# A nanobody against a PqqD family protein

The starting design was a nanobody set against a largely helical surface of a PqqD family protein from Eubacteriales.

Target sequence: MHMPNCFYIDGVKSLIFRQEENCYITFDPINLEFIRLNYIGAEILYCISLNMSYDKMVDYFIEKYCIESDIVKKDIIQFLDGYSCNVLIQEKLSELNFNTILGINI

Starting nanobody: EVQLVESGGGLVQAGGSLRLSCAASGSISRIIIMGWYRQAPGKQRVVVASIDSDGDTFYSNSVKGRFTISRDNAKNTVYLQMNSLKPEDTAVYYCWLRDEGGDKYWGQGTQVTVSS

In silico complex, binder last:
Amino acid sequence: MHMPNCFYIDGVKSLIFRQEENCYITFDPINLEFIRLNYIGAEILYCISLNMSYDKMVDYFIEKYCIESDIVKKDIIQFLDGYSCNVLIQEKLSELNFNTILGINI
Amino acid sequence: EVQLVESGGGLVQAGGSLRLSCAASGSISRIIIMGWYRQAPGKQRVVVASIDSDGDTFYSNSVKGRFTISRDNAKNTVYLQMNSLKPEDTAVYYCWLRDEGGDKYWGQGTQVTVSS
Repeated sequence: MHMPNCFYIDGVKSLIFRQEENCYITFDPINLEFIRLNYIGAEILYCISLNMSYDKMVDYFIEKYCIESDIVKKDIIQFLDGYSCNVLIQEKLSELNFNTILGINI
Repeated sequence: EVQLVESGGGLVQAGGSLRLSCAASGSISRIIIMGWYRQAPGKQRVVVASIDSDGDTFYSNSVKGRFTISRDNAKNTVYLQMNSLKPEDTAVYYCWLRDEGGDKYWGQGTQVTVSS
């Protein structure tokens, strides 16, 4: 989908994502460093910023990239599991039905 | 309320062409992706083609090189140009779109029948 130059997710803190060239950059307030996100990782987080539920996000990625729902689910889980700031948006992720994914990250 | 109106279906001989159109109307949030599914008799509904808001396109392997999806953002309309039609392309073709909240809307379907 068309992604804005800047978007944010409200959580424990507002996480801000800014486009630079072919990636997005965000500040990690836990580790005090900048994170570079590829397009797919940024697209997952942008879907979250739009309040897209887990099931709707899976269907969107199947529809756009075709096709294996199990692959899409694994890729979303792997990205969110590896995203160090997911703990700052856990309430938002719970509201969007990502609950089972984040249980593995503890 | 969002309504999708499909047109362009019908009967065509093998090797022929059809162009499907789907116009979206009503109170539409920003559309992030549009596309076509088809359902052949006795089979599950499958993705045919999709086009996102950046104009990126996807095609199922069975239609690559024969079908072209396009959109007119000013009219909220998606098109499917179907060339080199085969009897196996016979199906009900459904237009769909997804808005920025992830909500999906469907058309009523249009029958495409390809005779040998």

Numbering is sequential along each chain, not by an antibody scheme. CDR1 lay against target M1, Y46, Y60, E63 and K64. CDR2 met the target's N-terminus and its E63 to Y65 stretch, while CDR3 formed salt bridges with target K56 and E63. All structures and binding effects here were computed rather than measured, and may be mistaken. Each variant was built on the best design so far, the incumbent, and compared with it.

## CDR1 and CDR3 around target Y60

R30I+I32L altered CDR1, where R30 hydrogen-bonded to target Y46 and I32 rested against target M1 and Y60. The predicted effect was strongly negative, and the variant could not be placed reliably. The lost hydrogen bond or the altered branching at position 32 may have been responsible.

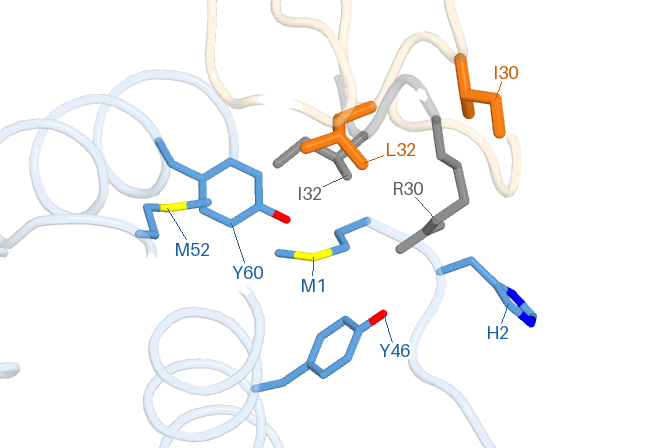
R30I+I32L near target M1, Y46 and Y60, with old side chains gray, new ones orange and target residues blue. Dashes in these pictures mark polar contacts in a single prediction; some don't hold up in repeat predictions, and the text doesn't count them.

In I33L+R98W, the original isoleucine touched target Y60, E63 and K64, while the arginine lay against Y60 and formed a salt bridge with E63. The pair was predicted to be beneficial and became the incumbent. L33 kept target Y60 and K64, and W98 covered K56, D59 and Y60 while hydrogen-bonding to E63. Binder V47 also reached target E63, although R30 lost its hydrogen bond. The indole plausibly added buried surface while retaining a donor for the carboxylate, but this variant could not apportion the gain.

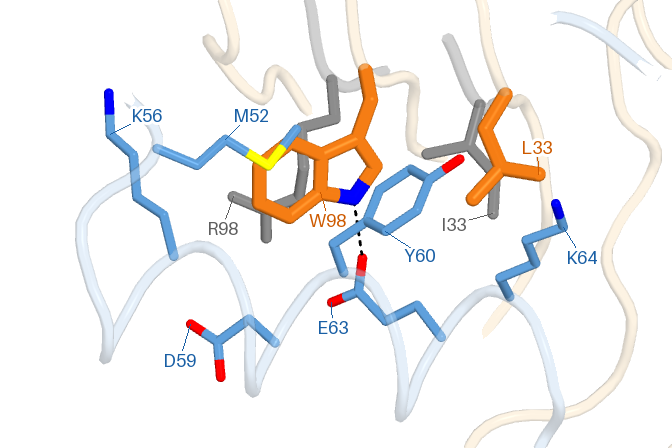
I33L+R98W with target K56, D59, Y60, E63 and K64.

## CDR2 and the target's N-terminus

S50N+D54L replaced a serine that nestled against target K64 and hydrogen-bonded to its backbone, along with an aspartate that grazed target M1 and H2. The combination was predicted to be severely damaging. No dependable binding mode emerged. Asparagine may have been too large for the serine's place, though the leucine could also have contributed.

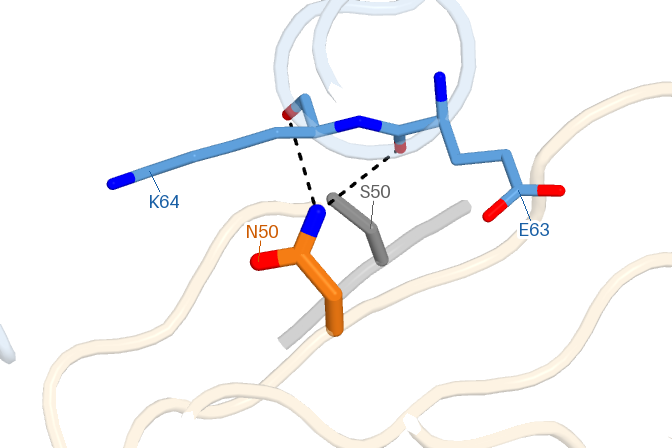
S50N beside target E63 and K64.

D56E lengthened a CDR2 side chain with no lasting target contact. It was predicted to be neutral and was not kept. The glutamate only brushed target M1, consistent with a peripheral position.

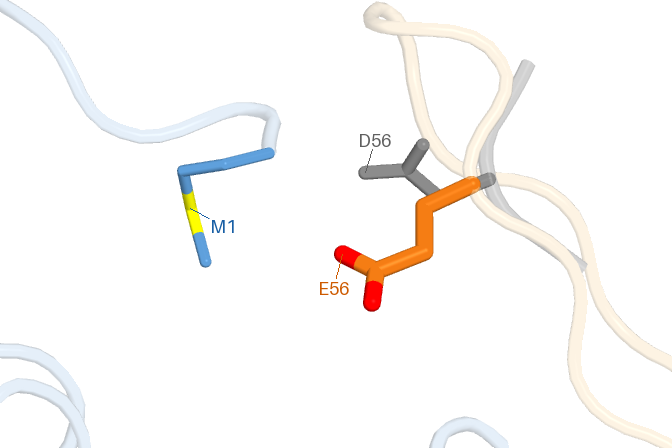
D56E near target M1.

## The helical face

L33F+G102Y introduced aromatic rings in CDR1 and CDR3. L33 had touched target Y60 and K64, and G102 had made a backbone hydrogen bond to target K56. Predicted binding was essentially unchanged, so the incumbent stayed. F33 kept the leucine's partners, while Y102 retained the backbone bond and spread over target Y46, L50, M52 and Y60. Binder F58 shifted from target K64 to C66. The added contacts brought no net gain, perhaps because the mutations offset each other.

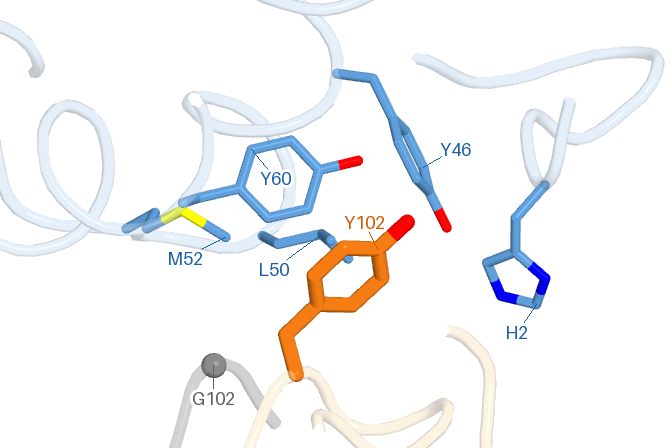
G102Y among target Y46, L50, M52 and Y60.

## Charged residues and loop edges

D52A removed a CDR2 carboxylate that by then made only glancing contact with target M1 and K64. The mutation was predicted to be advantageous and was carried forward. Alanine merely skimmed target H2, so new contacts did not explain the gain. An aspartate without a firm partner may have cost more to desolvate than it returned.

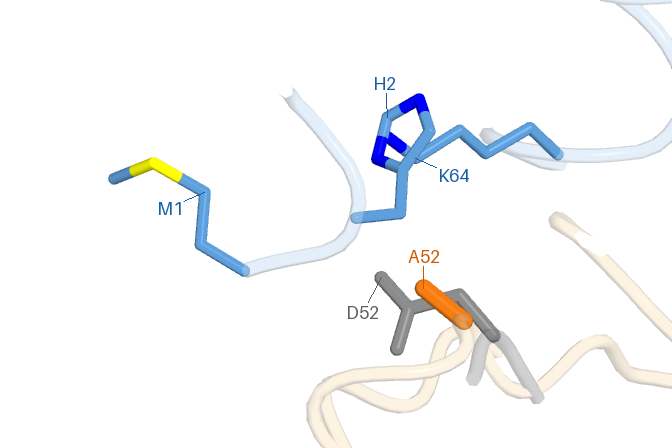
D52A near target M1, H2 and K64.

L33I+G101D restored the original isoleucine where L33 met target Y60 and K64, and put a charge on a CDR3 glycine that just reached target L50. The predicted effect was negative. Both positions kept the same partners, leaving the cause unclear. Branching at position 33, a carboxylate near the target's leucine or reduced loop flexibility could each have mattered.

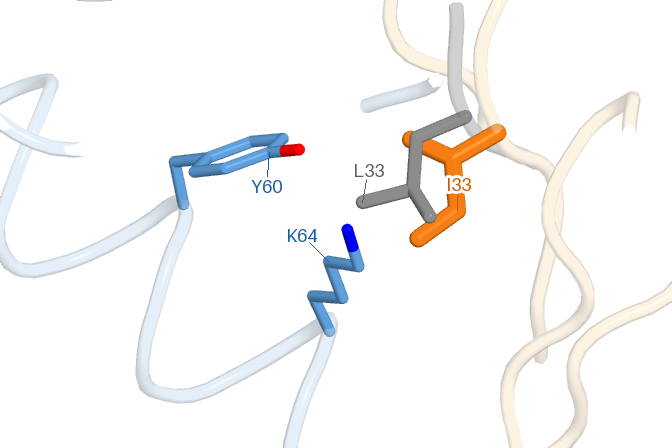
L33I against target Y60 and K64.

D103E extended the CDR3 aspartate that formed a salt bridge with target K56. The change was predicted to be tolerated, without benefit, and was set aside. The bridge survived, probably because the flexible lysine could accommodate either length.

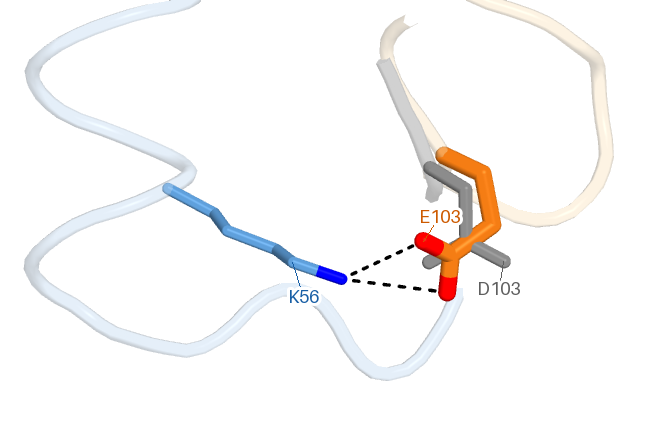
D103E with target K56.

## The surface from target K56 to K64

W98K exchanged the indole that contacted target M52, K56, D59 and Y60 and hydrogen-bonded to E63. It was predicted to be highly deleterious, with no trustworthy placement on the target. Lysine could in principle pair with E63, but probably could not replace the broad ring surface.

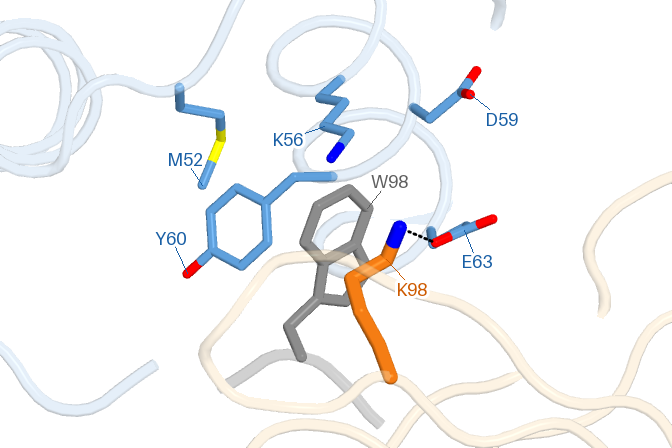
W98K with target M52, K56, D59, Y60 and E63.

W98R put the starting arginine in place of the same tryptophan, which spanned target Y60 and E63. Here too the predicted effect was strongly negative, and the binding mode became uncertain. Arginine had been compatible with the starting complex, so the design, now carrying L33 and A52, seemed to have come to depend on the indole.

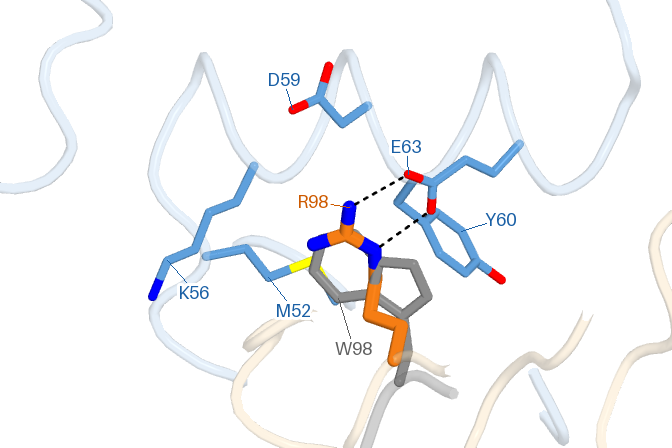
W98R with target M52, K56, D59, Y60 and E63.

S50A deleted the hydroxyl of the serine that hydrogen-bonded to the backbone of target K64. This small change was predicted to be very damaging and left no convincing complex. Since alanine could hardly have caused crowding, the hydrogen bond was the likely loss.

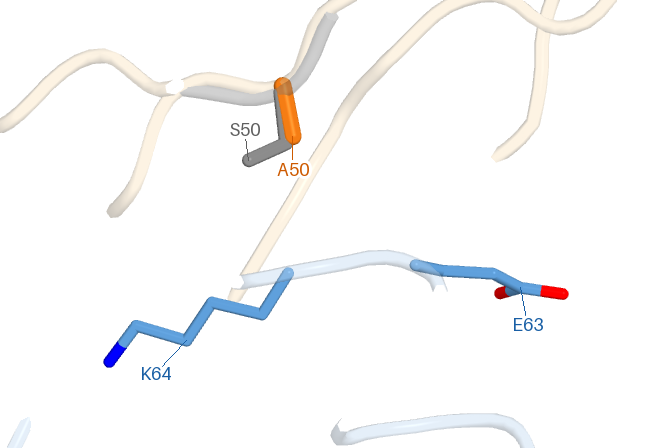
S50A, laid onto the earlier design's pose, beside target E63 and K64.

## The rim at target M1 and H2

D54E lengthened an aspartate that, in this incumbent, touched target M1 and hydrogen-bonded to the backbone of M1 and H2. The mutation was predicted to be deleterious. Glutamate kept the bond to H2, leaned on that residue and gained a bond to target Y39, but lost M1. The shorter side chain may have fitted the terminus with less loss of freedom.

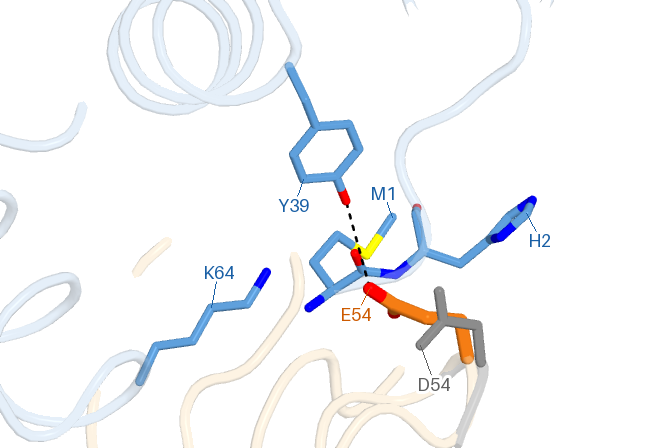
D54E with target M1, H2, Y39 and K64.

## Around target E63 and K64

W98F offered a smaller ring in place of the tryptophan that covered target Y60 and donated a hydrogen bond to E63. Its predicted effect was sharply negative, and no reliable pose was found. Aromatic character alone appeared insufficient. Together with the lysine and arginine variants, this suggested a need for both the indole's breadth and its NH group.

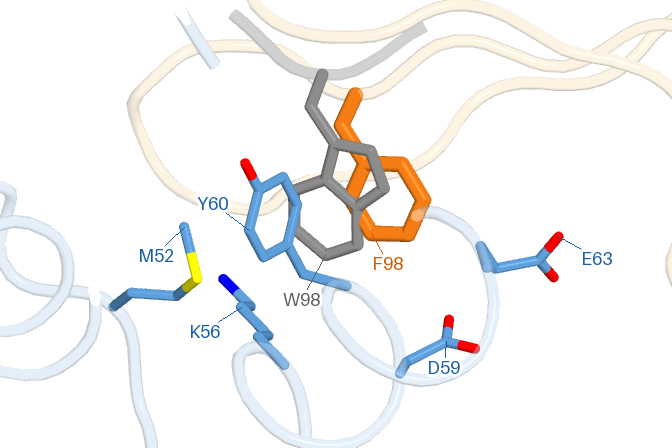
W98F with target M52, K56, D59, Y60 and E63.

K104N changed the CDR3 lysine that lay along target E63 and formed a salt bridge with it. The substitution was predicted to be severely deleterious, and the nanobody no longer docked convincingly. Shorter and uncharged, asparagine presumably left the glutamate without its counter-charge.

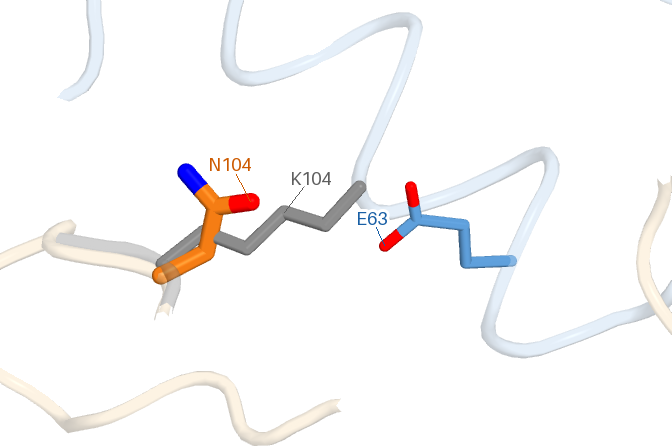
K104N, laid onto the earlier design's pose, near target E63.

S50W placed a bulky ring where the serine met target K64 and its backbone. It was predicted to be highly damaging, with no well-defined complex. Crowding was a likely cause. Taken with the alanine and asparagine variants, it suggested that this site required both small size and a hydroxyl.

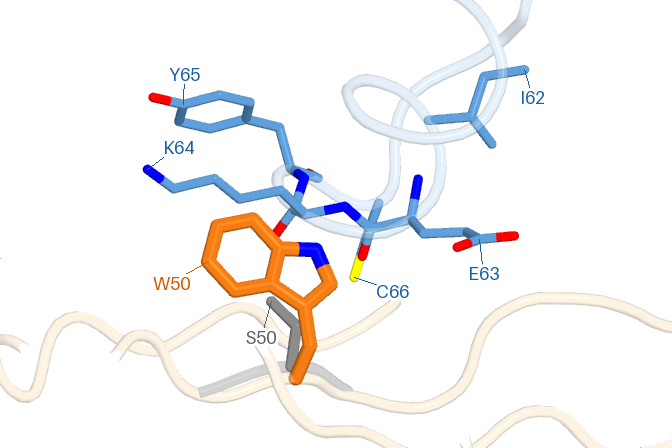
S50W, laid onto the earlier design's pose, with target I62 to C66.

## CDR3 and the patch at target L50

I32T+G102D made two lightly engaged positions more polar. I32 had skirted target Y46, L50 and Y60, and G102 had grazed L50, M52 and K56. The predicted effect was negative. T32 touched target M1, while D102 met target M52 and made a backbone hydrogen bond and a salt bridge with K56. However, binder D103 lost its own bridge to that lysine, and W98 lost target M52. The new charge may simply have displaced an existing pairing, although the threonine could have shared the blame.

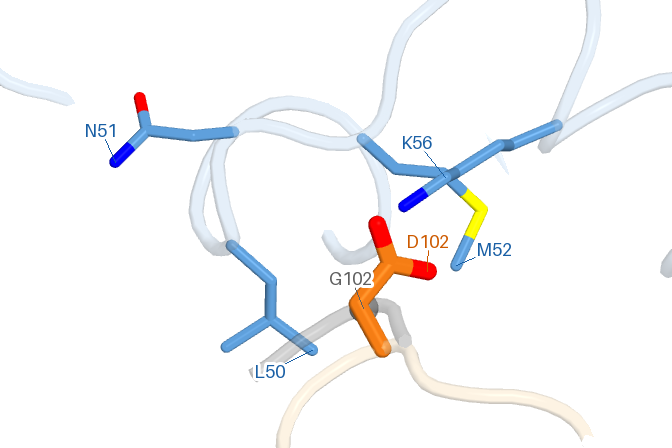
G102D with target L50, N51, M52 and K56.

G102Y, on its own, replaced the glycine that lay loosely beside target L50, M52 and K56. It was predicted to be beneficial and became the incumbent. The tyrosine settled against target Y46, C47, L50, M52 and Y60, hydrogen-bonded to H2 and E43, and made a backbone bond to K56, while W98 gave up M52. The ring apparently filled a hydrophobic hollow with polar partners available for its hydroxyl. The earlier neutral result with this mutation could have reflected the accompanying F33 or the D52 then still present.

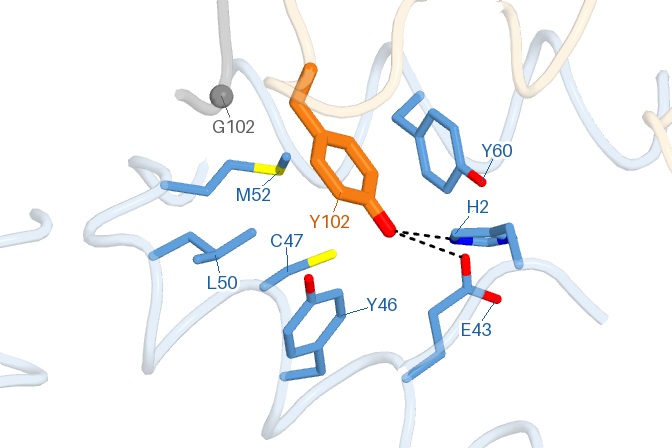
G102Y among target H2, E43, Y46, C47, L50, M52 and Y60.

## The assembled interface

The best design carried I33L+D52A+R98W+G102Y. It was predicted to bind far better than the start, through a confidently modelled interface.

Final nanobody: EVQLVESGGGLVQAGGSLRLSCAASGSISRIILMGWYRQAPGKQRVVVASIASDGDTFYSNSVKGRFTISRDNAKNTVYLQMNSLKPEDTAVYYCWLWDEGYDKYWGQGTQVTVSS

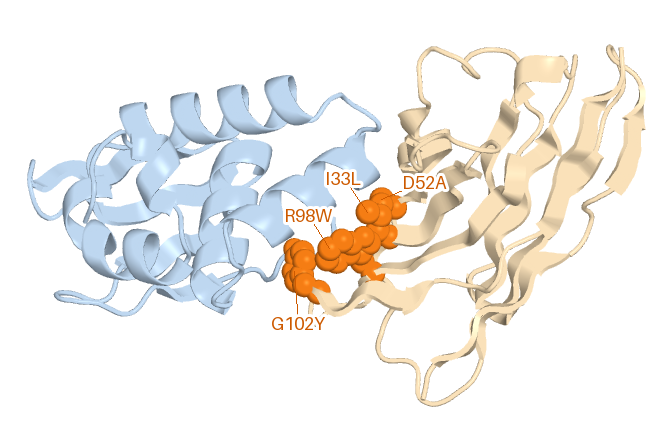
The final complex, with the target pale blue, the nanobody pale orange and side chains that differ from the start as orange spheres.

The predictions favored tryptophan at binder position 98, covering target K56 and Y60 and donating a hydrogen bond to E63, with the long, positive K104 pairing with that same glutamate. They favored a small hydroxyl at position 50 for the backbone of target K64, and tyrosine at 102 for the patch around target Y46, L50 and M52. Binder I32, L33, V47, F58 and W96 supplied the surrounding nonpolar contact, though none was varied alone.

Alanine was preferred to aspartate at binder position 52, and aspartate to glutamate at 54, while either acid served at 56 and 103. The predictions argued chiefly against replacing S50, W98 or K104. More tentatively, because these mutations came in pairs, they also argued against adding acids at 101 or 102 and against altering R30 and I32 together.